Binder design against a Nitrosopumilus output domain-containing protein

The binder covered a mostly helical surface on the target, a Nitrosopumilus output domain-containing protein from a Thermoprotei archaeon. Two stretches of the target chain formed this site, mixing hydrophobic side chains with polar and charged ones.

Target sequence: MGLPTRARLVKEAVDEALSLFGPSVREVVYYHCEVKFGVKREEVVFRLGELMSCLEEIFSEASKVVERQILDRLSVKLKVDLKGRGLRELAEGLEELLASL

Starting minibinder, 82 residues: MDEEQIEVLSGLSKEEKILLYKGMKSFFKKMISDVEAYELYKEENEEEDEGEDENEDEDELKKSRIFIRLITEFIEILRELI

The predicted pose of the binder on its target:
């Protein structure tokens, strides 16, 4: 049961960070990412690099605030220090992290 | 705006709040048409209302205006927290 739990925690961190702007904005962001970047909501966990590109298009420099919120929440949820890492760097190692069991 | 959002926003630095404020204004300008497209996409996937018509256009206009108001209120809250 560990693998679905870790994936769920990553999804929760993303959902919570996007909810800073309210649920309507979150849903539009997910829709935009799906339509323009081909990233479905359930795929976001495995495609964080593409999520980051979508956020940069929508929010420009503010995407870095959203990225930090995702990473901060994920650090707490997984009890892992993500200092100095971005979503793209995390995406490169995420497959190993989620598949470690 | 609920209690969790205010708590997180209050913990952001002044520079981060300013960046977020500018980003939301950009979102507002860029995403209005996507808001409308999302609402249409949502109705099609529910397959319930392909066109009982009379209320359809009013509902879309109301939803779009409500969404714009929520974004505007969020921007004003950020301005006050800066």
């Amino acid at each position: 049961m560990g693998l679905p739990t870790r994936a769920r925690l990553v999804k929760e961190a993303v959902d919570e960070a996007l909810s800073l702007f309210g649920p309507s904005v979150r849903e539009v962001v997910y829709y935009h990412c799906e339509v323009k970047f081909g990233v479905k909501r359930e795929e976001v966990v495995f495609r964080l690099g593409e999520l980051m590109s979508c956020l940069e298009e929508i929010f420009s420099e503010a995407s870095k605030v959203v990225e930090r919120q995702i990473l901060d929440r994920l650090s707490v949820k997984l009890k892992v220090d993500l200092k100095g890492r971005g979503l793209r760097e995390l995406a490169e190692g995420l497959e190993e992290l989620l598949a470690s069991l | 705006m609920d209690e969790e959002q205010i708590e997180v926003l209050s913990g952001l630095s002044k520079e981060e709040k300013i960046l977020l404020y500018k980003g939301m204004k950009s979102f507002f300008k860029k995403m209005i048409s996507d808001v409308e497209a999302y609402e249409l996409y949502k109705e099609e996937n529910e397959e319930e209302d392909e066109g009982e018509d009379e209320n359809e256009d009013e509902d879309e206009l109301k939803k779009s205006r409500i969404f714009i108001r929520l974004i505007t209120e969020f921007i004003e809250i950020l301005r006050e927290l800066i």

All structures and outcomes described here came from prediction, and none was measured. Each design was made from the best one so far, called the baseline, and its edits were carried forward only if it became the new baseline. Edited residues always belonged to the binder.

1. Lys30 to Ser, in helix 2, left the modelled interaction about the same. Lysine had hydrogen-bonded to the backbone of target Glu57, while serine only grazed target His32, suggesting that the bond counted for little here. The baseline kept its lysine.

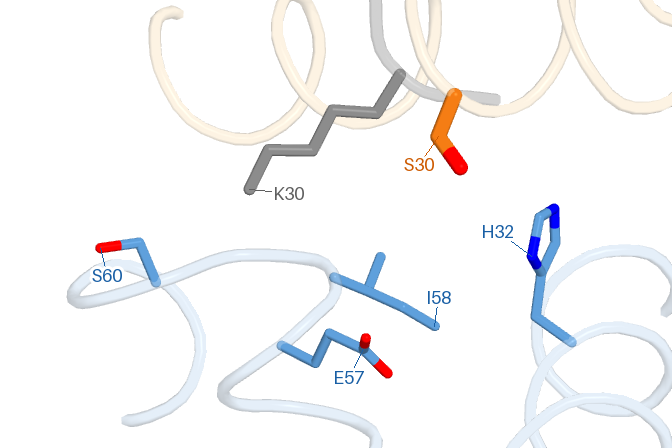
Lys30 to Ser near target His32 and Glu57, with the old side chain gray, the new one orange and target residues blue. In every panel, a dashed line is a polar contact in that particular model; the text counts only contacts that most of the models share.

2. Phe27 to Leu, in helix 2, was disfavored by the calculation. The ring had rested against target Val25, Val28, Ile58 and Phe59, and with leucine the binder could not be placed reliably. The smaller side chain probably covered too little of this hydrophobic patch.

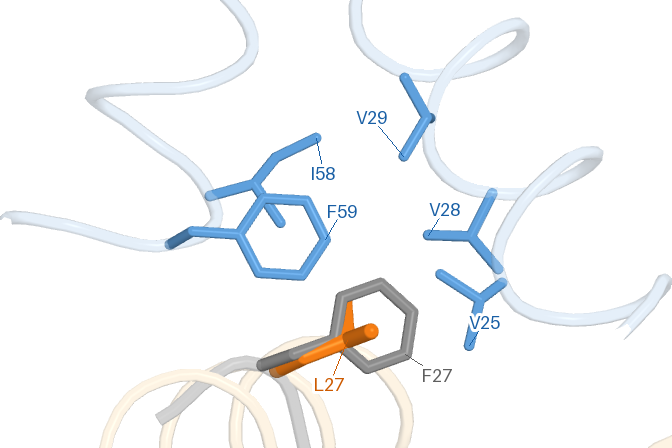
Phe27 to Leu beside target Val25, Val28, Ile58 and Phe59.

3. Gln5 to Thr in helix 1, together with Leu19 to Lys in helix 2, weakened the modelled interaction. Gln5 had touched target Leu20 and hydrogen-bonded to its backbone, while Leu19 had brushed target Glu61, Ala62 and Val65. The new pose was uncertain, and neither edit could be blamed alone.

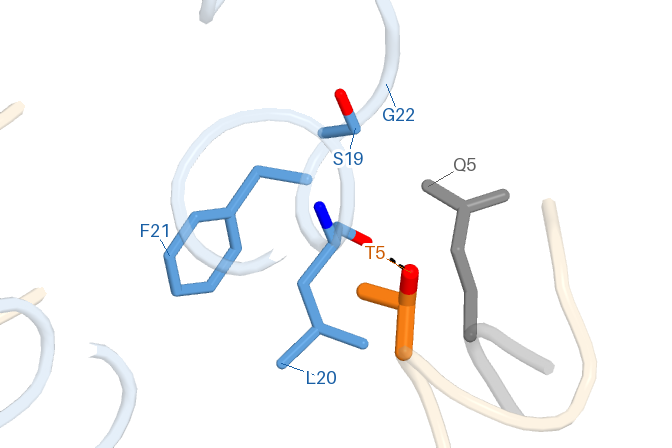
Gln5 to Thr beside target Ser19, Leu20, Phe21 and Gly22.

4. With Leu12 to Ile, in the loop after helix 1, the modelled interaction got weaker. Leucine had only just reached target Val65 and Gln69, and isoleucine gave no dependable pose. Branching closer to the backbone may have suited the loop poorly.

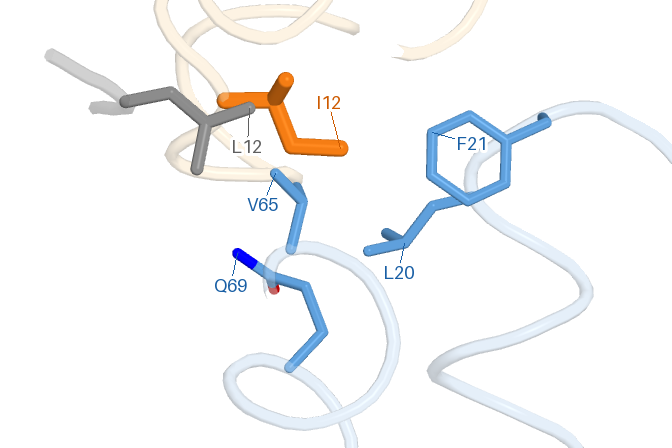
Leu12 to Ile near target Val65 and Gln69.

5. Phe74 to Met, in helix 3, was disfavored by the calculation. Phenylalanine had leaned on target Phe21, whereas methionine left the binder's placement unresolved. A flexible chain was perhaps a poor substitute in a contact between aromatic rings.

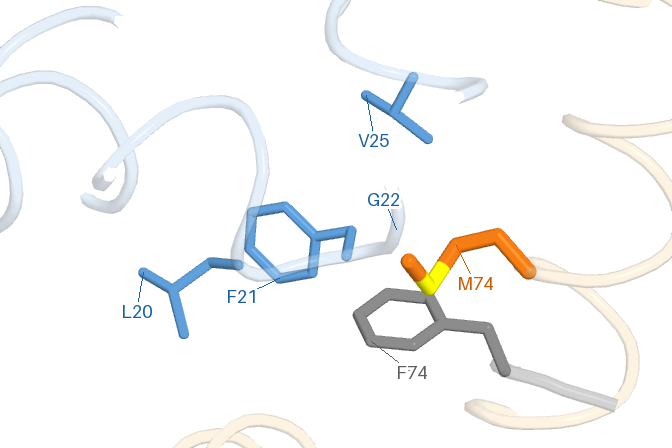
Phe74 to Met near target Phe21 and Val25.

6. Phe27 to Tyr made the modelled interaction weaker. No reliable pose emerged, although the ring was retained. The added hydroxyl was probably hard to accommodate among target Val25, Val28, Ile58 and Phe59, whose side chains offered no hydrogen-bond partner.

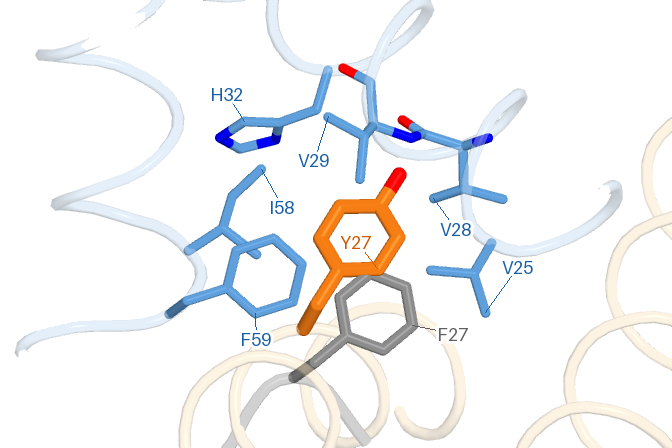
Phe27 to Tyr, laid onto the earlier design's pose, with target Val25, Val28, Ile58 and Phe59.

7. Glu60 to Tyr, in helix 3, made the modelled interaction much stronger and set a new baseline. Neither side chain touched the target consistently, so local contacts did not explain the gain. Elsewhere, binder Gln5, Val8 and Leu19 picked up target Gly22, Gln69 and Ala62, respectively, while binder Lys30 lost its hydrogen bond.

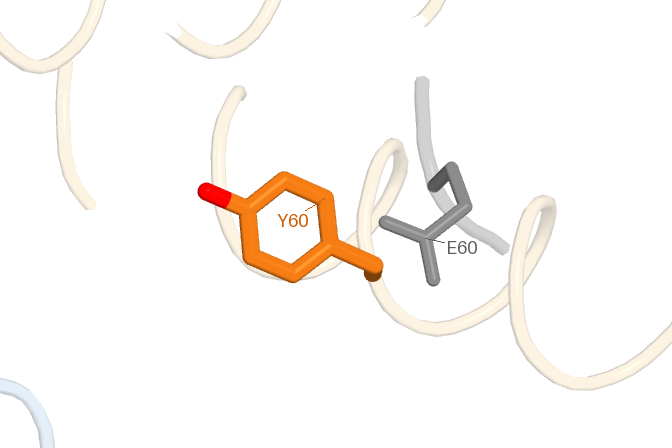
Glu60 to Tyr, with the old binder laid onto the new pose and no target residue close enough to draw.

8. Leu20 to Met in helix 2 and Phe67 to Leu in helix 3 were jointly disfavored by the calculation. Methionine kept target Phe21 and Val65 but traded target Leu20 for Phe59; Leu67 kept target Val28 and Tyr31 and added Glu27. The binder shifted, and its Gln5 hydrogen bond moved from the backbone of target Leu20 to Ser19. The edits' effects could not be separated.

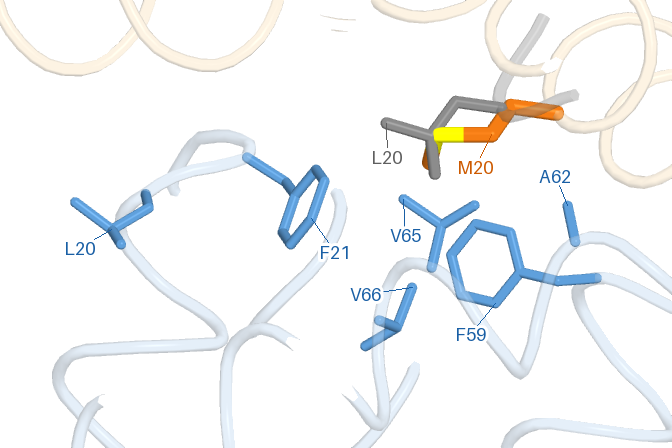
Leu20 to Met among target Leu20, Phe21, Phe59 and Val65.

9. After Val8 to Asn, in helix 1, the modelled interaction was weaker. Valine had met target Leu20 and Gln69, but asparagine reached only the leucine, on which binder Gln5 also lost its hold. A polar amide probably suited that nonpolar neighbor less well.

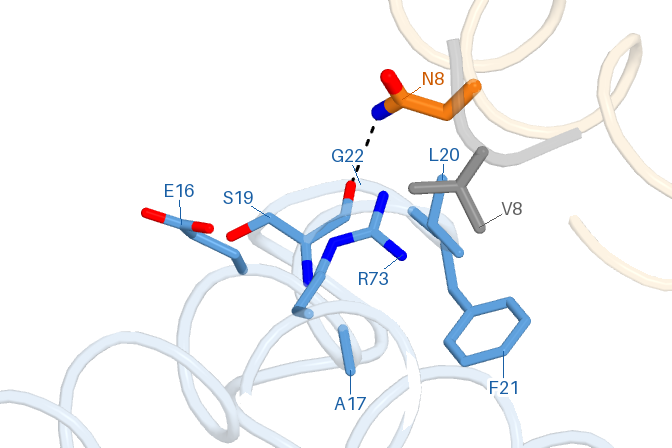
Val8 to Asn near target Ser19, Leu20 and Phe21.

10. Leu20 to Phe was strongly disfavored by the calculation. Leucine had fitted against target Leu20, Phe21 and Val65, and the variant had no trustworthy pose. The rigid ring may have been too bulky for this space.

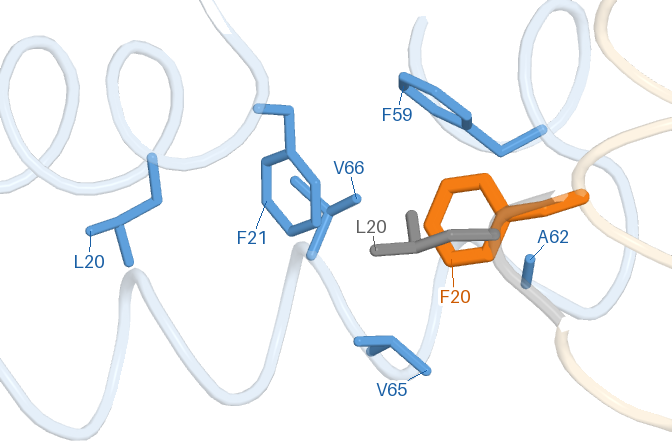
Leu20 to Phe among target Leu20, Phe21 and Val65.

11. Lys63 to Arg, in helix 3, was favored by the calculation and carried forward. Arginine preserved lysine's contact with target Tyr31 and added a hydrogen bond to it, a plausible source of the gain.

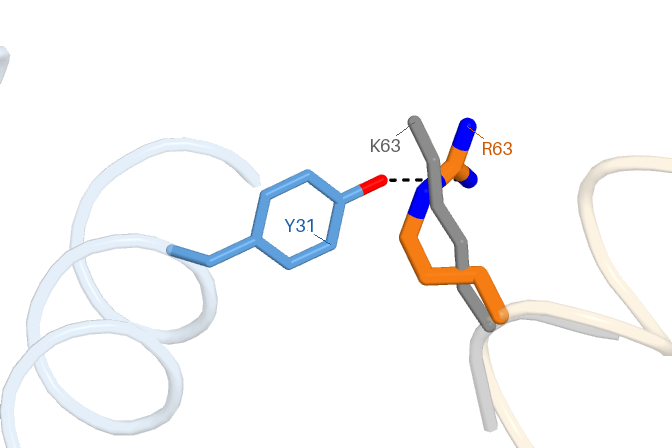
Lys63 to Arg beside target Tyr31.

12. Leu19 to Ala sharply weakened the modelled interaction. Leucine had covered target Ala62 and Val65, and without it the pose became uncertain. A lone methyl group probably could not span this nonpolar surface.

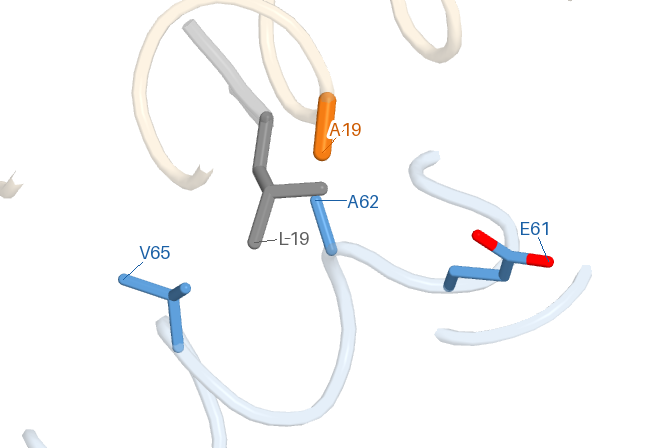
Leu19 to Ala near target Glu61, Ala62 and Val65.

13. With Phe67 to Asp, the modelled interaction got stronger, and the design became the baseline. Phenylalanine had contacted target Val28 and Tyr31; aspartate kept only Val28, and binder Arg63 lost its hydrogen bond to target Tyr31. These losses did not explain the improvement, but suggested that neither the ring nor that bond was essential.

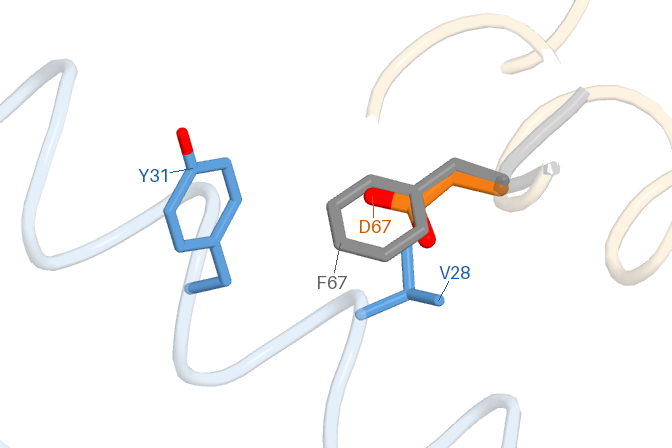
Phe67 to Asp beside target Val28 and Tyr31.

14. Leu19 to Ala, repeated on this baseline, was heavily disfavored by the calculation. Alanine touched target Ala62 where leucine had touched Val65. The binder shifted, gaining a salt bridge from its Glu4 to target Arg73 but losing contacts with target Leu20, Phe21 and Gly22. Leucine's bulk may have helped seat helix 2.

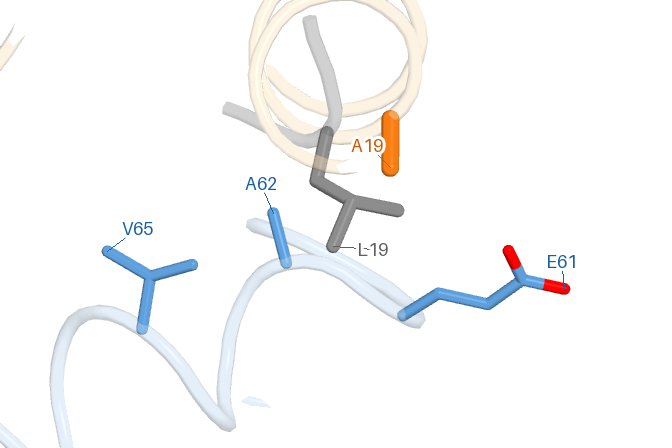
Leu19 to Ala alongside target Glu61, Ala62 and Val65.

15. Leu20 to Phe, also repeated, left the modelled interaction far weaker. Leucine had lain against target Leu20 and Phe21, and phenylalanine again prevented a reliable placement, consistent with limited room.

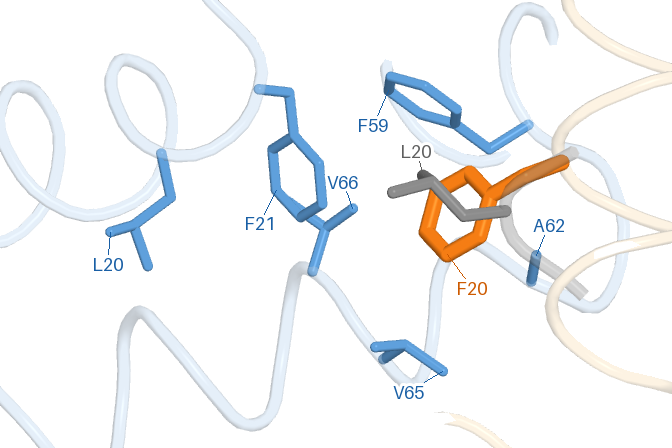
Leu20 to Phe near target Leu20, Phe21, Phe59 and Ala62.

16. Gln5 to Val was disfavored by the calculation. Glutamine had stretched along target Ser19 through Gly22 and hydrogen-bonded to the backbone of target Leu20, whereas valine met only target Phe21. Reach and a polar tip both seemed useful against this backbone.

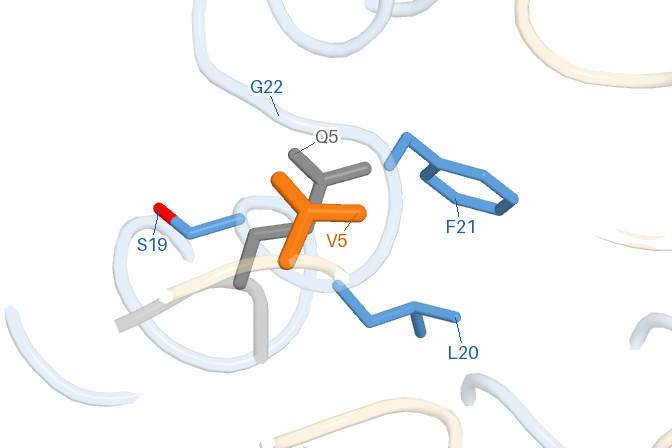
Gln5 to Val beside target Ser19, Leu20, Phe21 and Gly22.

17. Leu12 to Phe in the loop and Leu70 to Ile in helix 3 together strengthened the modelled interaction, and both entered the baseline. Phe12 retained target Val65 and Gln69 while reaching target Leu20 and Phe21. Ile70 retained target Ser24 and added Val25 and Val28. Broader hydrophobic coverage probably helped, though neither edit was tested alone.

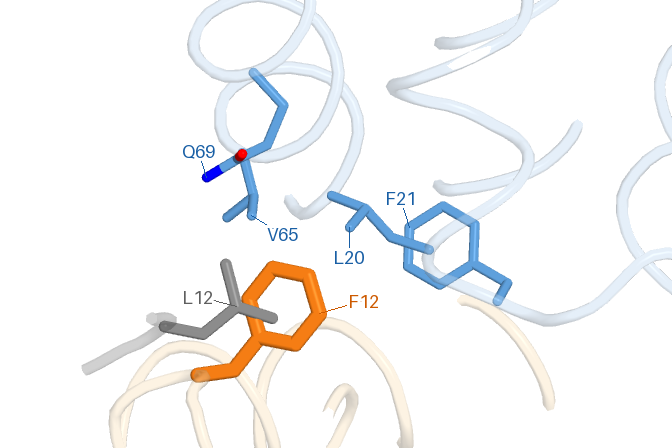
Leu12 to Phe among target Leu20, Phe21, Val65 and Gln69.

18. Phe27 to Val produced a much weaker modelled interaction. The ring had spanned target Val28, His32 and Ile58, and valine yielded no dependable pose. As with leucine, lost bulk was a likely cause.

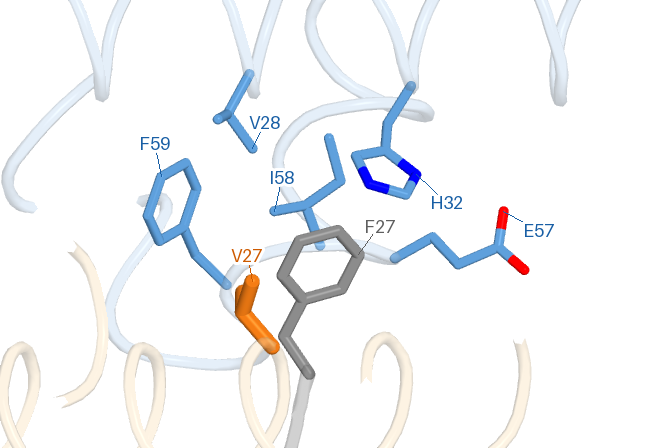
Phe27 to Val near target Val28, His32 and Ile58.

19. Met31 to Tyr, in helix 2, was strongly disfavored by the calculation. Methionine had no persistent target contact in this baseline, while tyrosine reached target Val28. Despite other new contacts, binder Phe12 lost target Leu20, binder Met24 lost target Ile58, and binder Lys30 lost its hydrogen bond to target Glu57. Accommodating the ring may have disturbed better packing.

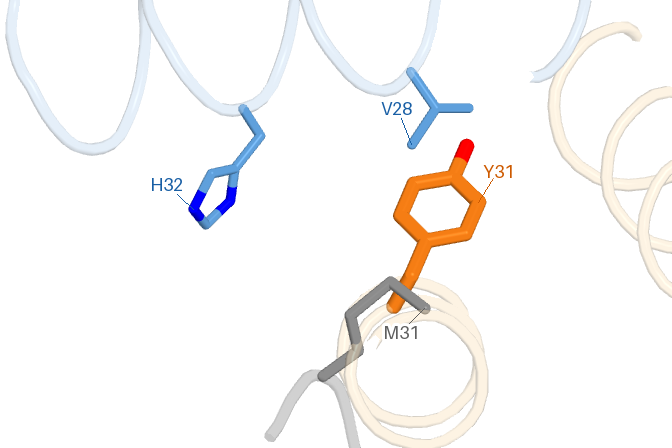
Met31 to Tyr beside target Val28 and His32.

Design 17 was the best overall, with a modelled interaction far stronger than at the start and a confidently predicted interface. It carried Leu12 to Phe, Glu60 to Tyr, Lys63 to Arg, Phe67 to Asp and Leu70 to Ile.

Final sequence: MDEEQIEVLSGFSKEEKILLYKGMKSFFKKMISDVEAYELYKEENEEEDEGEDENEDEDYLKRSRIDIRIITEFIEILRELI

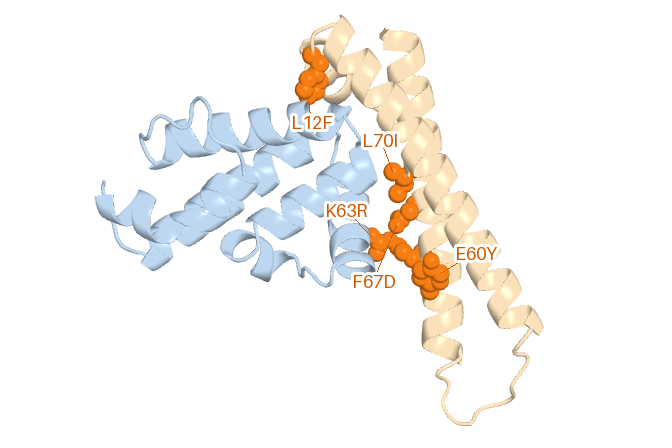
The final complex, with the target pale blue, the binder pale orange and side chains that differ from the start as orange spheres.

The predictions favored a binder with closely fitted hydrophobic side chains: Phe27 against target Val28, His32 and Ile58, leucines at 19 and 20 toward target Ala62 and its neighbors, Val8 on target Leu20, and Phe74 on target Phe21. Binder Phe12 and Ile70 extended that coverage and were favored as a pair. Among polar binder residues, the calculation preferred Gln5 against the target backbone and Arg63 beside target Tyr31. It also favored binder Tyr60 and Asp67, for reasons the contacts left unclear. The predictions argued against shrinking binder positions 19 or 27, adding polarity at 8 or 27, placing aromatic rings at 20 or 31, and using valine at 5, isoleucine at 12 or methionine at 74.